Designing a minibinder against Arachnia ribosome-recycling factor

The target was ribosome-recycling factor from Arachnia, a bacterial protein that helps take ribosomes apart once translation has ended.

Target sequence, which may cover only one domain: MIADVEKETQSRMQQAVDHAREDLSTIRTGRAHPAMFNRLNADYYGAPTPLQQLATFNSPDPRTMLITPFDRSAIAAIEKVIREADLGVNPSNDGNSIRVVMPQLTEERRKEYIKLARAKAEDARIAVRNIRRHSIDALKKLEKKSEISEDELVRAEKAMDVTTRKYVEAIDELLKNKEAELSEV

Starting binder sequence: SDDDDERRAWLREQIRPRVDFFRTLLRRLRDEIDDPDGDGDRIRKIIRAAFRAREDIYDLWRQYQ

Structure prediction before any mutation:
């Protein structure tokens, strides 16, 4: 019935938005974030200890992470783990804190990533529009079988357009946020 | 009040991670004490680190008195 088609449509469109979010997240922005260090453990008094338990993580600017150990005796172990973690960074240590600066994207690389992000967002919008088309076809089959009236079909098609706009706007917002991150220097 | 809420939020951001670190130290200390091959020098060092962590928490708390 109409409610089943609408429920399935929203589920499939949400999956397209979730896929787009994941797809865009694979594009590195050069921004520093504490989650980069989530898998790292330092030796602390003989036991491997997550860095999150040993230090505070602050981002004084979008590309810099400042890592301040609660116990200064841990600073060398933390620095070593970060240096060896294959993160593409070279940490600096002033005796109290470790500074990690993410490499700035070149202008050419940044433009390339914006173009890639736009392509990924467009693929997602196409997927949402294809889901809409499939759902409208399902509604038309119900009307042809006299399971819904012509008036019910018209109202359901209007509701489908509202739903489609909702999920396209969600994709547009994801892209807008990604472009903003990529444009910051 | 807004001042009380702002002060409480600051305490959460500054003190809570240090409380969590203090708990990490105490767990590590307990594990070293319970280890039959535990190292007395390491135990002493962990105790000293726990004293420093406690002082850091207290110093932060005093900033809002």
């Amino acid at each position: 019935m109409i409610a089943d088609v609408e429920k399935e449509t929203q589920s499939r469109m949400q999956q397209a938005v979730d896929h787009a979010r994941e797809d865009l997240s694979t594009i590195r922005t050069g921004r520093a974030h504490p989650a980069m260090f989530n898998r790292l453990n330092a030796d602390y008094y003989g036991a491997p200890t997550p860095l999150q338990q040993l230090a505070t993580f602050n981002s004084p600017d979008p590309r810099t992470m400042l890592i301040t150990p609660f116990d200064r005796s841990a600073i060398a172990a933390i620095e070593k783990v970060i240096r060896e973690a294959d993160l593409g960074v070279n940490p600096s240590n002033d005796g109290n804190s470790i500074r990690v600066v993410m490499p700035q994207l070149t202008e050419e690389r940044r433009k390339e990533y914006i173009k890639l992000a736009r392509a990924k967002a467009e693929d997602a919008r196409i997927a949402v529009r294809n889901i809409r088309r499939h759902s409208i076809d399902a509604l038309k089959k119900l009307e042809k079988k006299s399971e819904i009236s012509e008036d019910e079909l018209v109202r359901a098609e209007k509701a489908m357009d509202v739903t489609t706009r909702k999920y396209v706007e969600a994709i547009d917002e994801l892209l807008k946020n990604k472009e903003a991150e990529l444009s910051e220097v | 009040s807004d001042d009380d809420d702002e002060r409480r939020a600051w305490l959460r951001e500054q003190i809570r991670p240090r409380v969590d670190f203090f708990r990490t130290l105490l767990r590590r200390l307990r594990d070293e004490i319970d280890d039959p091959d535990g190292d007395g020098d390491r135990i002493r060092k962990i105790i000293r680190a726990a004293f420093r962590a406690r002082e850091d928490i207290y110093d932060l708390w005093r900033q809002y008195q």

The site on the target combined aromatic and polar side chains. Strands contributed Y44, A47, T49 and T56, loops supplied Y45, F70 and D71, and helices added Q53, L54 and R72.

The 65-residue minibinder met this surface with two helices. On helix 1, P17 and R18 lay against target F70, while F21 sat among target Y44, L54, F70 and D71. Binder T24 made a hydrogen bond to target Q53, binder L25 touched target Y44, and binder R28 rested on target A47 while hydrogen bonding to the backbone of target Y45. On helix 2, R42, K45 and I46 gathered around target Y45, and R52 formed a salt bridge with target D71.

Each candidate was compared with the parent sequence, meaning the best design up to that point, and all replacements were made in the binder. The structures and outcomes are all computed predictions, and none has been checked by experiment.

1. R52Y, on helix 2, was predicted to impair binding severely. The arginine had paired its positive charge with target D71, and with tyrosine in its place the binder could no longer be positioned reliably on the target. Tyrosine is uncharged and much less flexible, so the loss of the salt bridge is a plausible cause, although a poor fit of the ring could also have contributed. The starting design remained the parent sequence.

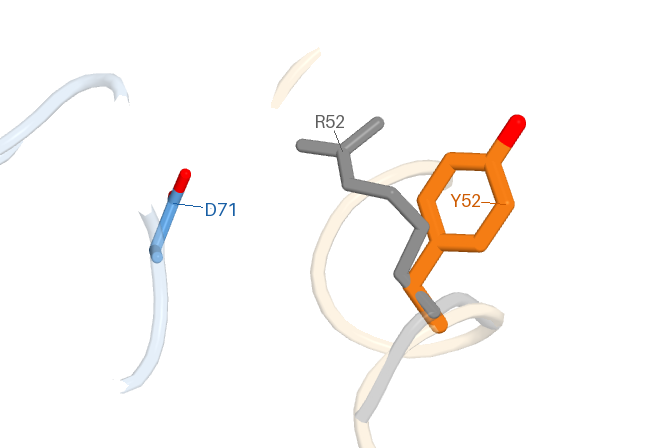
Binder replacement R52Y is shown beside target D71, with the old side chain in gray, the new one in orange and the target residue in blue. Throughout, dashed lines are the polar contacts of just the one model drawn; the text goes by what most predictions agree on, which may be fewer bonds.

2. L25P, on helix 1, was predicted to be neutral. Proline touched target Y44 just as leucine had. Nearby, binder T24 lost its hydrogen bond to target Q53 and came against target Y44, binder R28 gained a hydrogen bond to the backbone of that tyrosine, and binder A49 met target Y45. Proline usually strains a helix, so this tolerance was unusual, and the gains and losses may have cancelled out. The replacement was not kept.

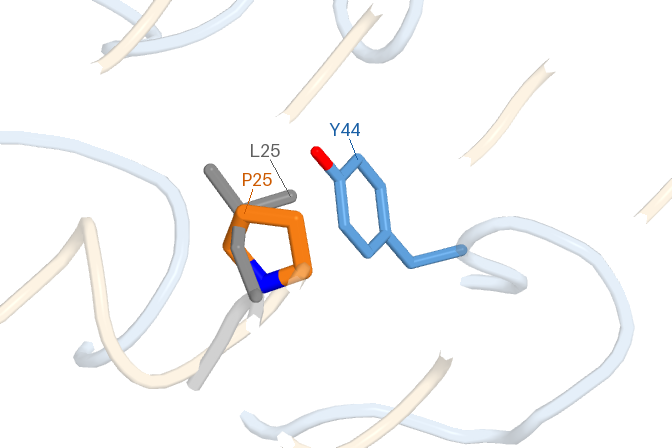
Binder replacement L25P is shown with target Y44.

3. The candidate carrying T24V outperformed the parent sequence in silico. On helix 1, threonine's hydrogen bond to target Q53 gave way to a nonpolar contact between valine and the same glutamine. The two side chains have nearly the same shape, but valine has a methyl group where threonine has a hydroxyl. A hydroxyl must give up water to enter an interface, and this hydrogen bond may not have repaid that cost. T24V was carried forward.

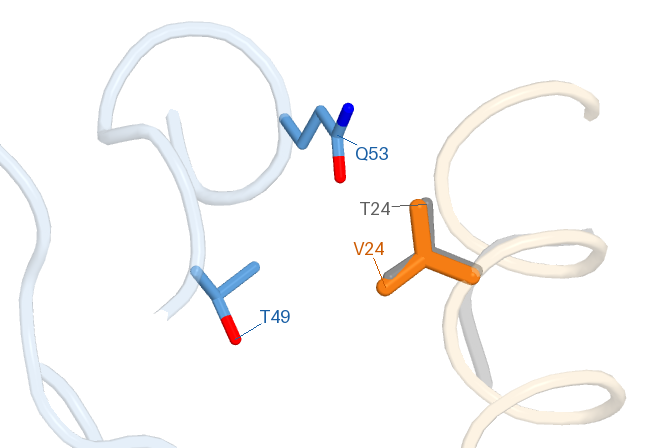
Binder replacement T24V is shown with target T49 and Q53.

4. V24A, at the same position, was predicted to diminish binding. Valine had reached target Q53, whereas alanine made no lasting contact with the target. Binder F21 also lost touch with target L54, and binder R28 left target A47, though it gained a hydrogen bond to the backbone of target Y44. Alanine suits helices well, so the likelier problem was that it was too short to fill this part of the interface. Valine stayed.

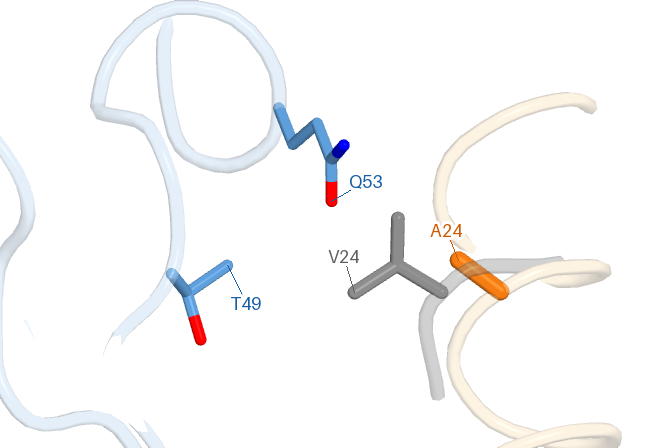
Binder replacement V24A appears beside target T49 and Q53.

5. A49V, on helix 2, was predicted to be deleterious. Alanine had only grazed target Y44, Y45 and D71. The larger valine pressed against target D71, and binder V24 picked up a contact with target Y44. Added contact is not always useful: a nonpolar group beside a carboxylate can shield it from water without offering it a partner, which may have happened here. The parent sequence kept its alanine.

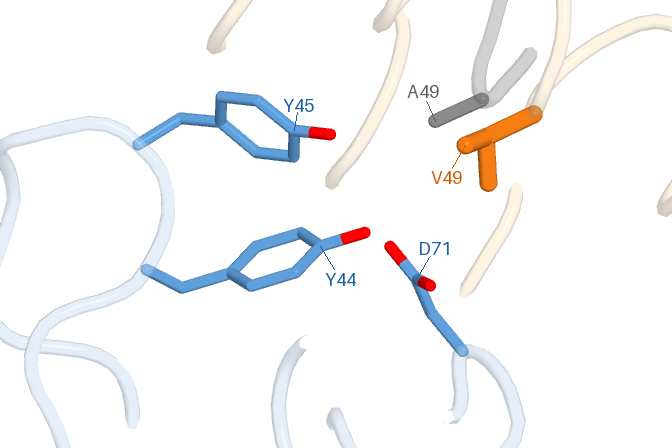
Binder replacement A49V is shown with target Y44, Y45 and D71.

6. With R42L, predicted binding was essentially unchanged. Leucine lay against target Y45 from helix 2, as arginine had, and binder A49 gained a contact with the same ring. This suggested that the position worked mainly through the hydrocarbon part of its side chain and did not require a positive charge. The candidate was not adopted.

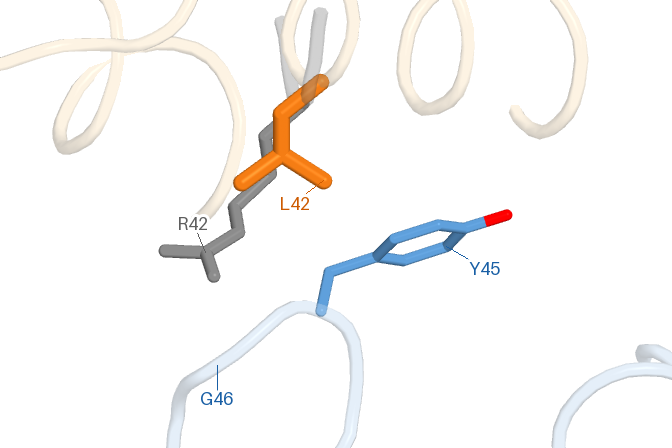
Binder replacement R42L is shown near target Y45 and G46.

7. F21I, on helix 1, was predicted to diminish binding sharply. Phenylalanine had spanned target Y44, L54, F70 and D71, of which isoleucine reached only Y44 and F70. The surrounding interface shifted too. Binder V24, R28 and R42 lost their respective contacts with target Q53, A47 and Y45, while binder L25 and A49 met target Y45 and binder R28 met target G46. Hydrophobicity alone was apparently insufficient, and a broad, flat ring probably fitted better between the target's aromatic residues. F21 was retained.

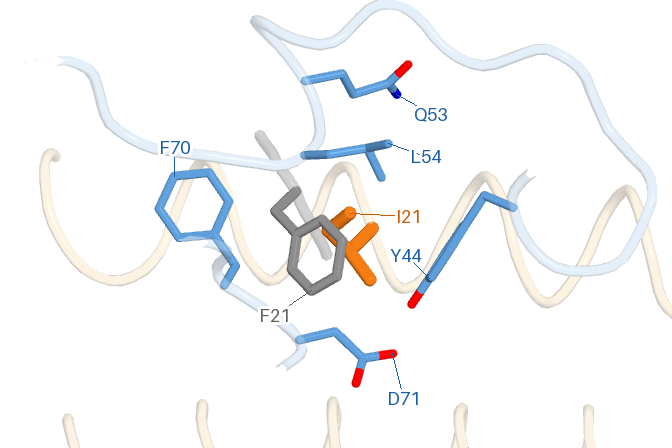
Binder replacement F21I is shown among target Y44, Q53, L54, F70 and D71.

8. A candidate combining F21V, R28P and K45I underperformed the parent sequence by a wide margin in silico. No dependable bound arrangement emerged, so only the old contacts could guide an explanation. The replacements removed the binder's central ring, put a proline in helix 1 where arginine had engaged target Y45 and A47, and changed a helix 2 residue lying against target Y45. Losing the ring was a reasonable suspect given F21I, but the effects could not be separated. None was kept.

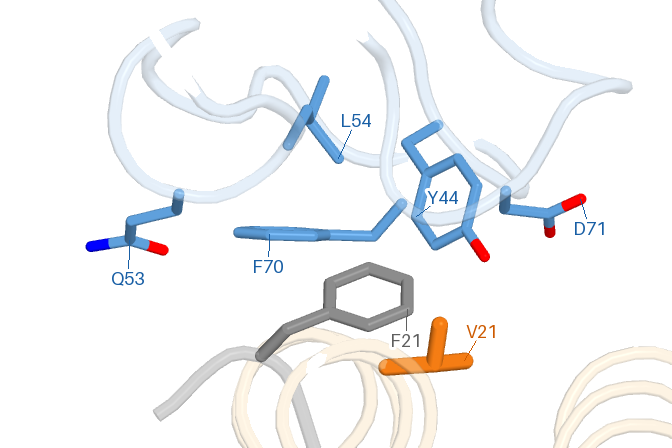
Binder replacement F21V is shown with target Y44, Q53, L54, F70 and D71.

9. Together, R18E, K45Y and I46M were predicted to be strongly deleterious. In the parent sequence, R18 had leaned on target F70, and K45 and I46 had flanked target Y45. The candidate's placement was too uncertain for new contacts to be assigned. Reversing a charge on helix 1 while reshaping two side chains on helix 2 may have disturbed both aromatic contacts at once. The parent sequence stood.

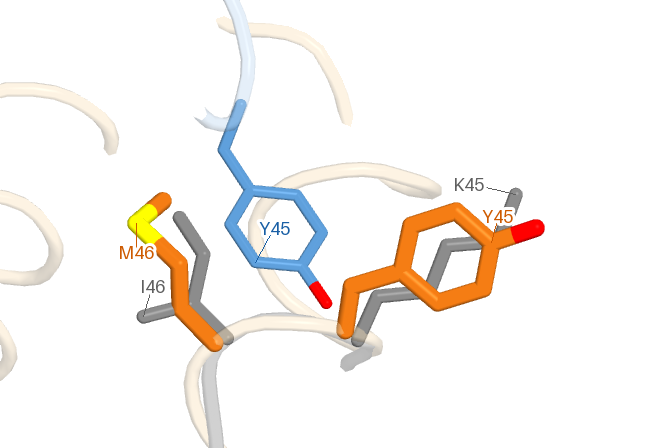
Binder replacements K45Y and I46M are overlaid on the parent sequence's pose beside target Y45.

10. The combination of F21Y, R28M and I46L was predicted to impair binding. Binder Y21 still touched target Y44 and F70 and added a hydrogen bond to the former, but lacked phenylalanine's contacts with target L54 and D71. Binder M28 lay against target Y44 and T49, giving up arginine's backbone hydrogen bond and its contacts with target Y45 and A47. Binder L46 met target Y45 as isoleucine had. The new interactions apparently did not make up for the lost ones, though no single replacement could be blamed. The candidate was set aside.

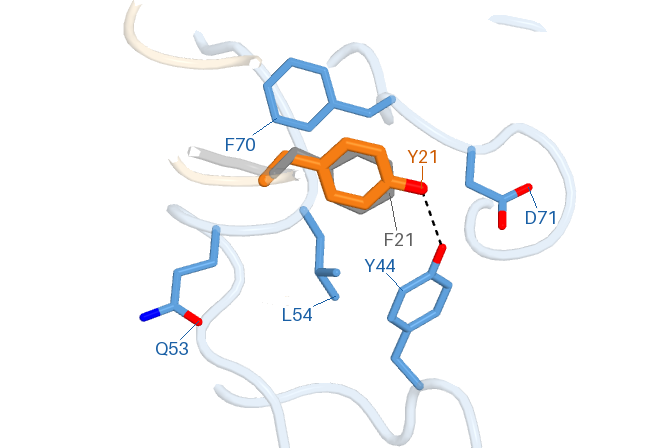
Binder replacement F21Y appears among target Y44, Q53, L54, F70 and D71.

11. R18Q, F21Y and I46K, made together, were predicted to diminish binding greatly. The original residues had touched target F70, the patch around target Y44, and target Y45, respectively, and the candidate gave no trustworthy complex to compare with them. F21Y had also appeared in the previous, less severely affected candidate, so its companions probably mattered. One possibility is that lysine's charge was poorly accommodated where isoleucine had covered target Y45. All three were discarded.

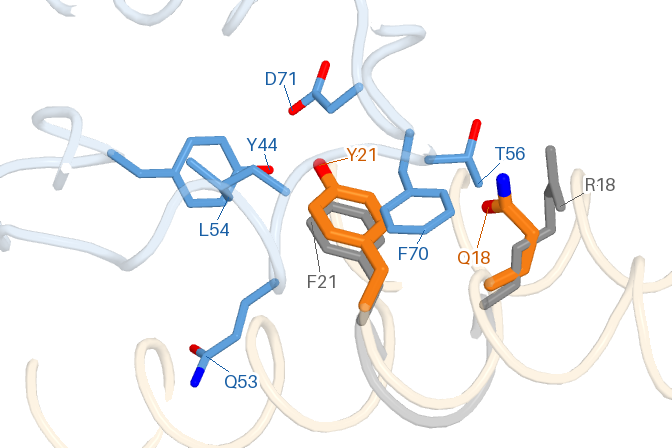
Binder replacements F21Y and R18Q are overlaid on the parent sequence's pose with target Y44, Q53, L54, T56, F70 and D71.

12. The combination of P17L, R42K and A53D was predicted to boost binding. Binder L17 took over proline's contact with target F70, binder K42 stayed against target Y45, and position 53 on helix 2 had no persistent target contact before or after. Binder V24 and R28 both gained contact with target Y44, while R28 lost its hydrogen bond to the backbone of target Y45. Leucine may have made helix 1 more regular and offered the target's phenylalanine more nonpolar surface, but its contribution was not isolated. This candidate became the parent sequence.

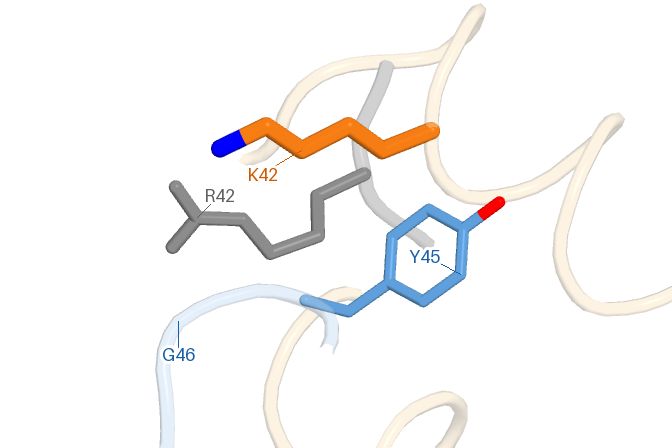
Binder replacement R42K is shown near target Y45 and G46.

13. D53N was predicted to be beneficial. Neither aspartate nor asparagine at this helix 2 position stayed in contact with the target, so local contacts did not explain the result. The one new interaction lay on helix 1, where binder Q14 formed a hydrogen bond to target T56. Removing a negative charge might have altered the binder's electrostatics or its seating on the target. D53N joined the parent sequence.

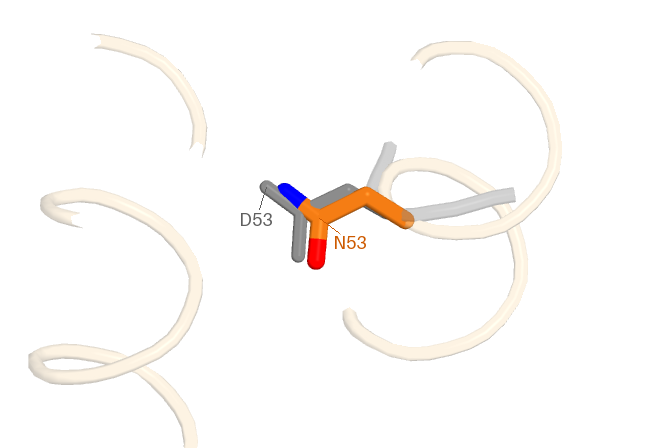
Binder replacement D53N is shown with no target residue near enough to draw.

14. The candidate with L17I, V24F and K45R was predicted to impair binding severely. Binder I17 still touched target F70, and binder R45 still touched target Y45. Binder F24 kept valine's contacts with target Y44 and Q53 and extended to target T49. However, the hydrogen bond from binder Q14 to target T56 disappeared, and binder R28 stopped resting on target Y44 and Y45, although it regained its backbone hydrogen bond. The bulky ring may have shifted helix 1, or isoleucine's branching near the backbone may have suited that helix less well. The set was rejected.

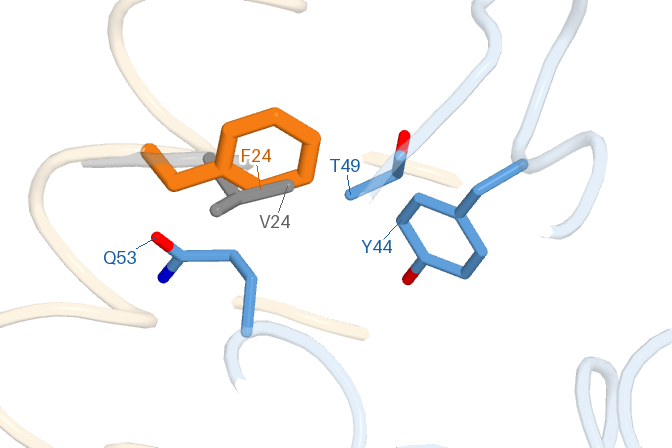
Binder replacement V24F is shown with target Y44, T49 and Q53.

15. K45D, I46F and A49Y, all on helix 2, were jointly predicted to be highly deleterious. Binder K45 and I46 had lain against target Y45, and binder A49 had just brushed target Y44 and D71. The candidate had no well-defined position on the target. Two added rings could have crowded the space around the target's tyrosines, in keeping with the setback from A49V, and the charge reversal might have added to the problem. The parent sequence was unchanged.

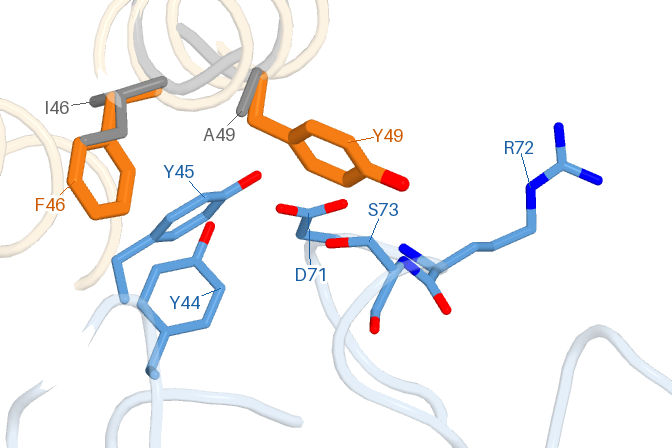
Binder replacements A49Y and I46F are overlaid on the parent sequence's pose with target Y44, Y45, D71, R72 and S73.

16. K45R alone was predicted to be neutral. Arginine lay against target Y45 as lysine had, consistent with both offering a long hydrocarbon stem and a positive tip. This helped interpret candidate 14, whose large loss probably came from L17I, V24F or an interplay among its replacements. Lysine was retained.

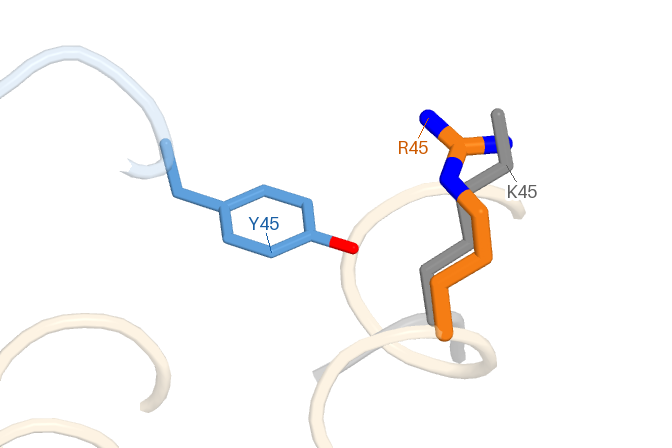
Binder replacement K45R is shown beside target Y45.

17. The F51R candidate performed about as well as the parent sequence in silico. Neither side chain at this helix 2 position made a sustained contact with the target, which probably explains why such a large chemical change mattered so little. It was not carried forward.

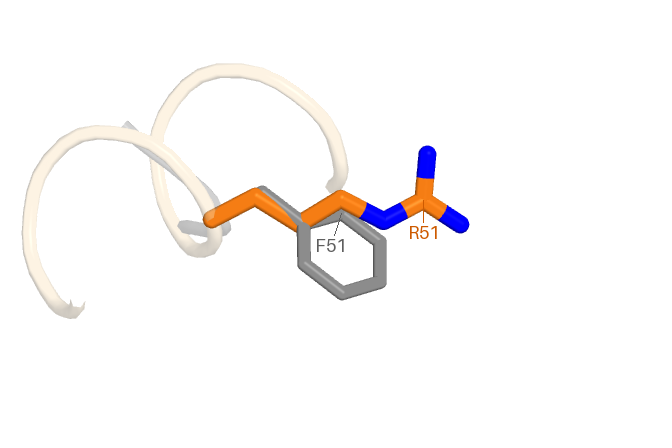
Binder replacement F51R is shown with no target residue within drawing range.

The best design overall was candidate 13, which carried P17L, T24V, R42K and A53N relative to the start and far outperformed it in silico. Its interface was modelled with confidence.

Final binder sequence: SDDDDERRAWLREQIRLRVDFFRVLLRRLRDEIDDPDGDGDKIRKIIRAAFRNREDIYDLWRQYQ

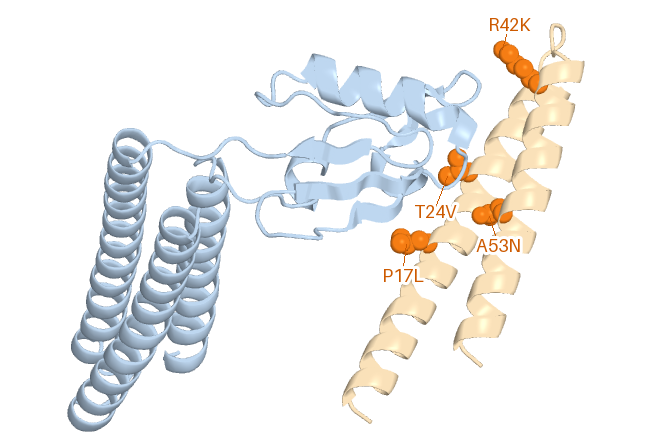
The whole final complex is shown with the target in pale blue, the binder in pale orange and the side chains that differ from the start as orange spheres.

The predictions favored a binder that covered target Y44, Y45 and F70 with closely fitting side chains. On helix 1, they favored phenylalanine at position 21, against target Y44, F70 and D71, and every candidate that changed it underperformed. Position 24 suited a medium-sized nonpolar residue, with valine preferred to threonine or alanine. Binder L17 and R18 covered target F70, binder Q14 hydrogen bonded to target T56, and the long side chain of binder R28 lay across target Y44, Y45 and A47. Binder L25 also touched target Y44, but that position tolerated proline.

On helix 2, the predictions favored aliphatic surface around target Y45: lysine, arginine or leucine at position 42, lysine or arginine at 45, and isoleucine at 46, although the last was only varied in combinations. They preferred a small alanine at 49 and, away from direct contact, asparagine over aspartate at 53. Arginine was strongly favored over tyrosine at 52 in the starting design. In the final model, however, it lay near the like-charged target R72, so its original salt bridge should not be assumed to persist.

The clearest things to avoid were removing the ring at binder position 21, shrinking 24, enlarging 49 and placing tyrosine at 52. Charge reversals at 18 or 45, proline at 28, lysine at 46 and added rings at 24, 45 or 46 also accompanied large predicted losses, but only in combinations, which left their individual costs uncertain.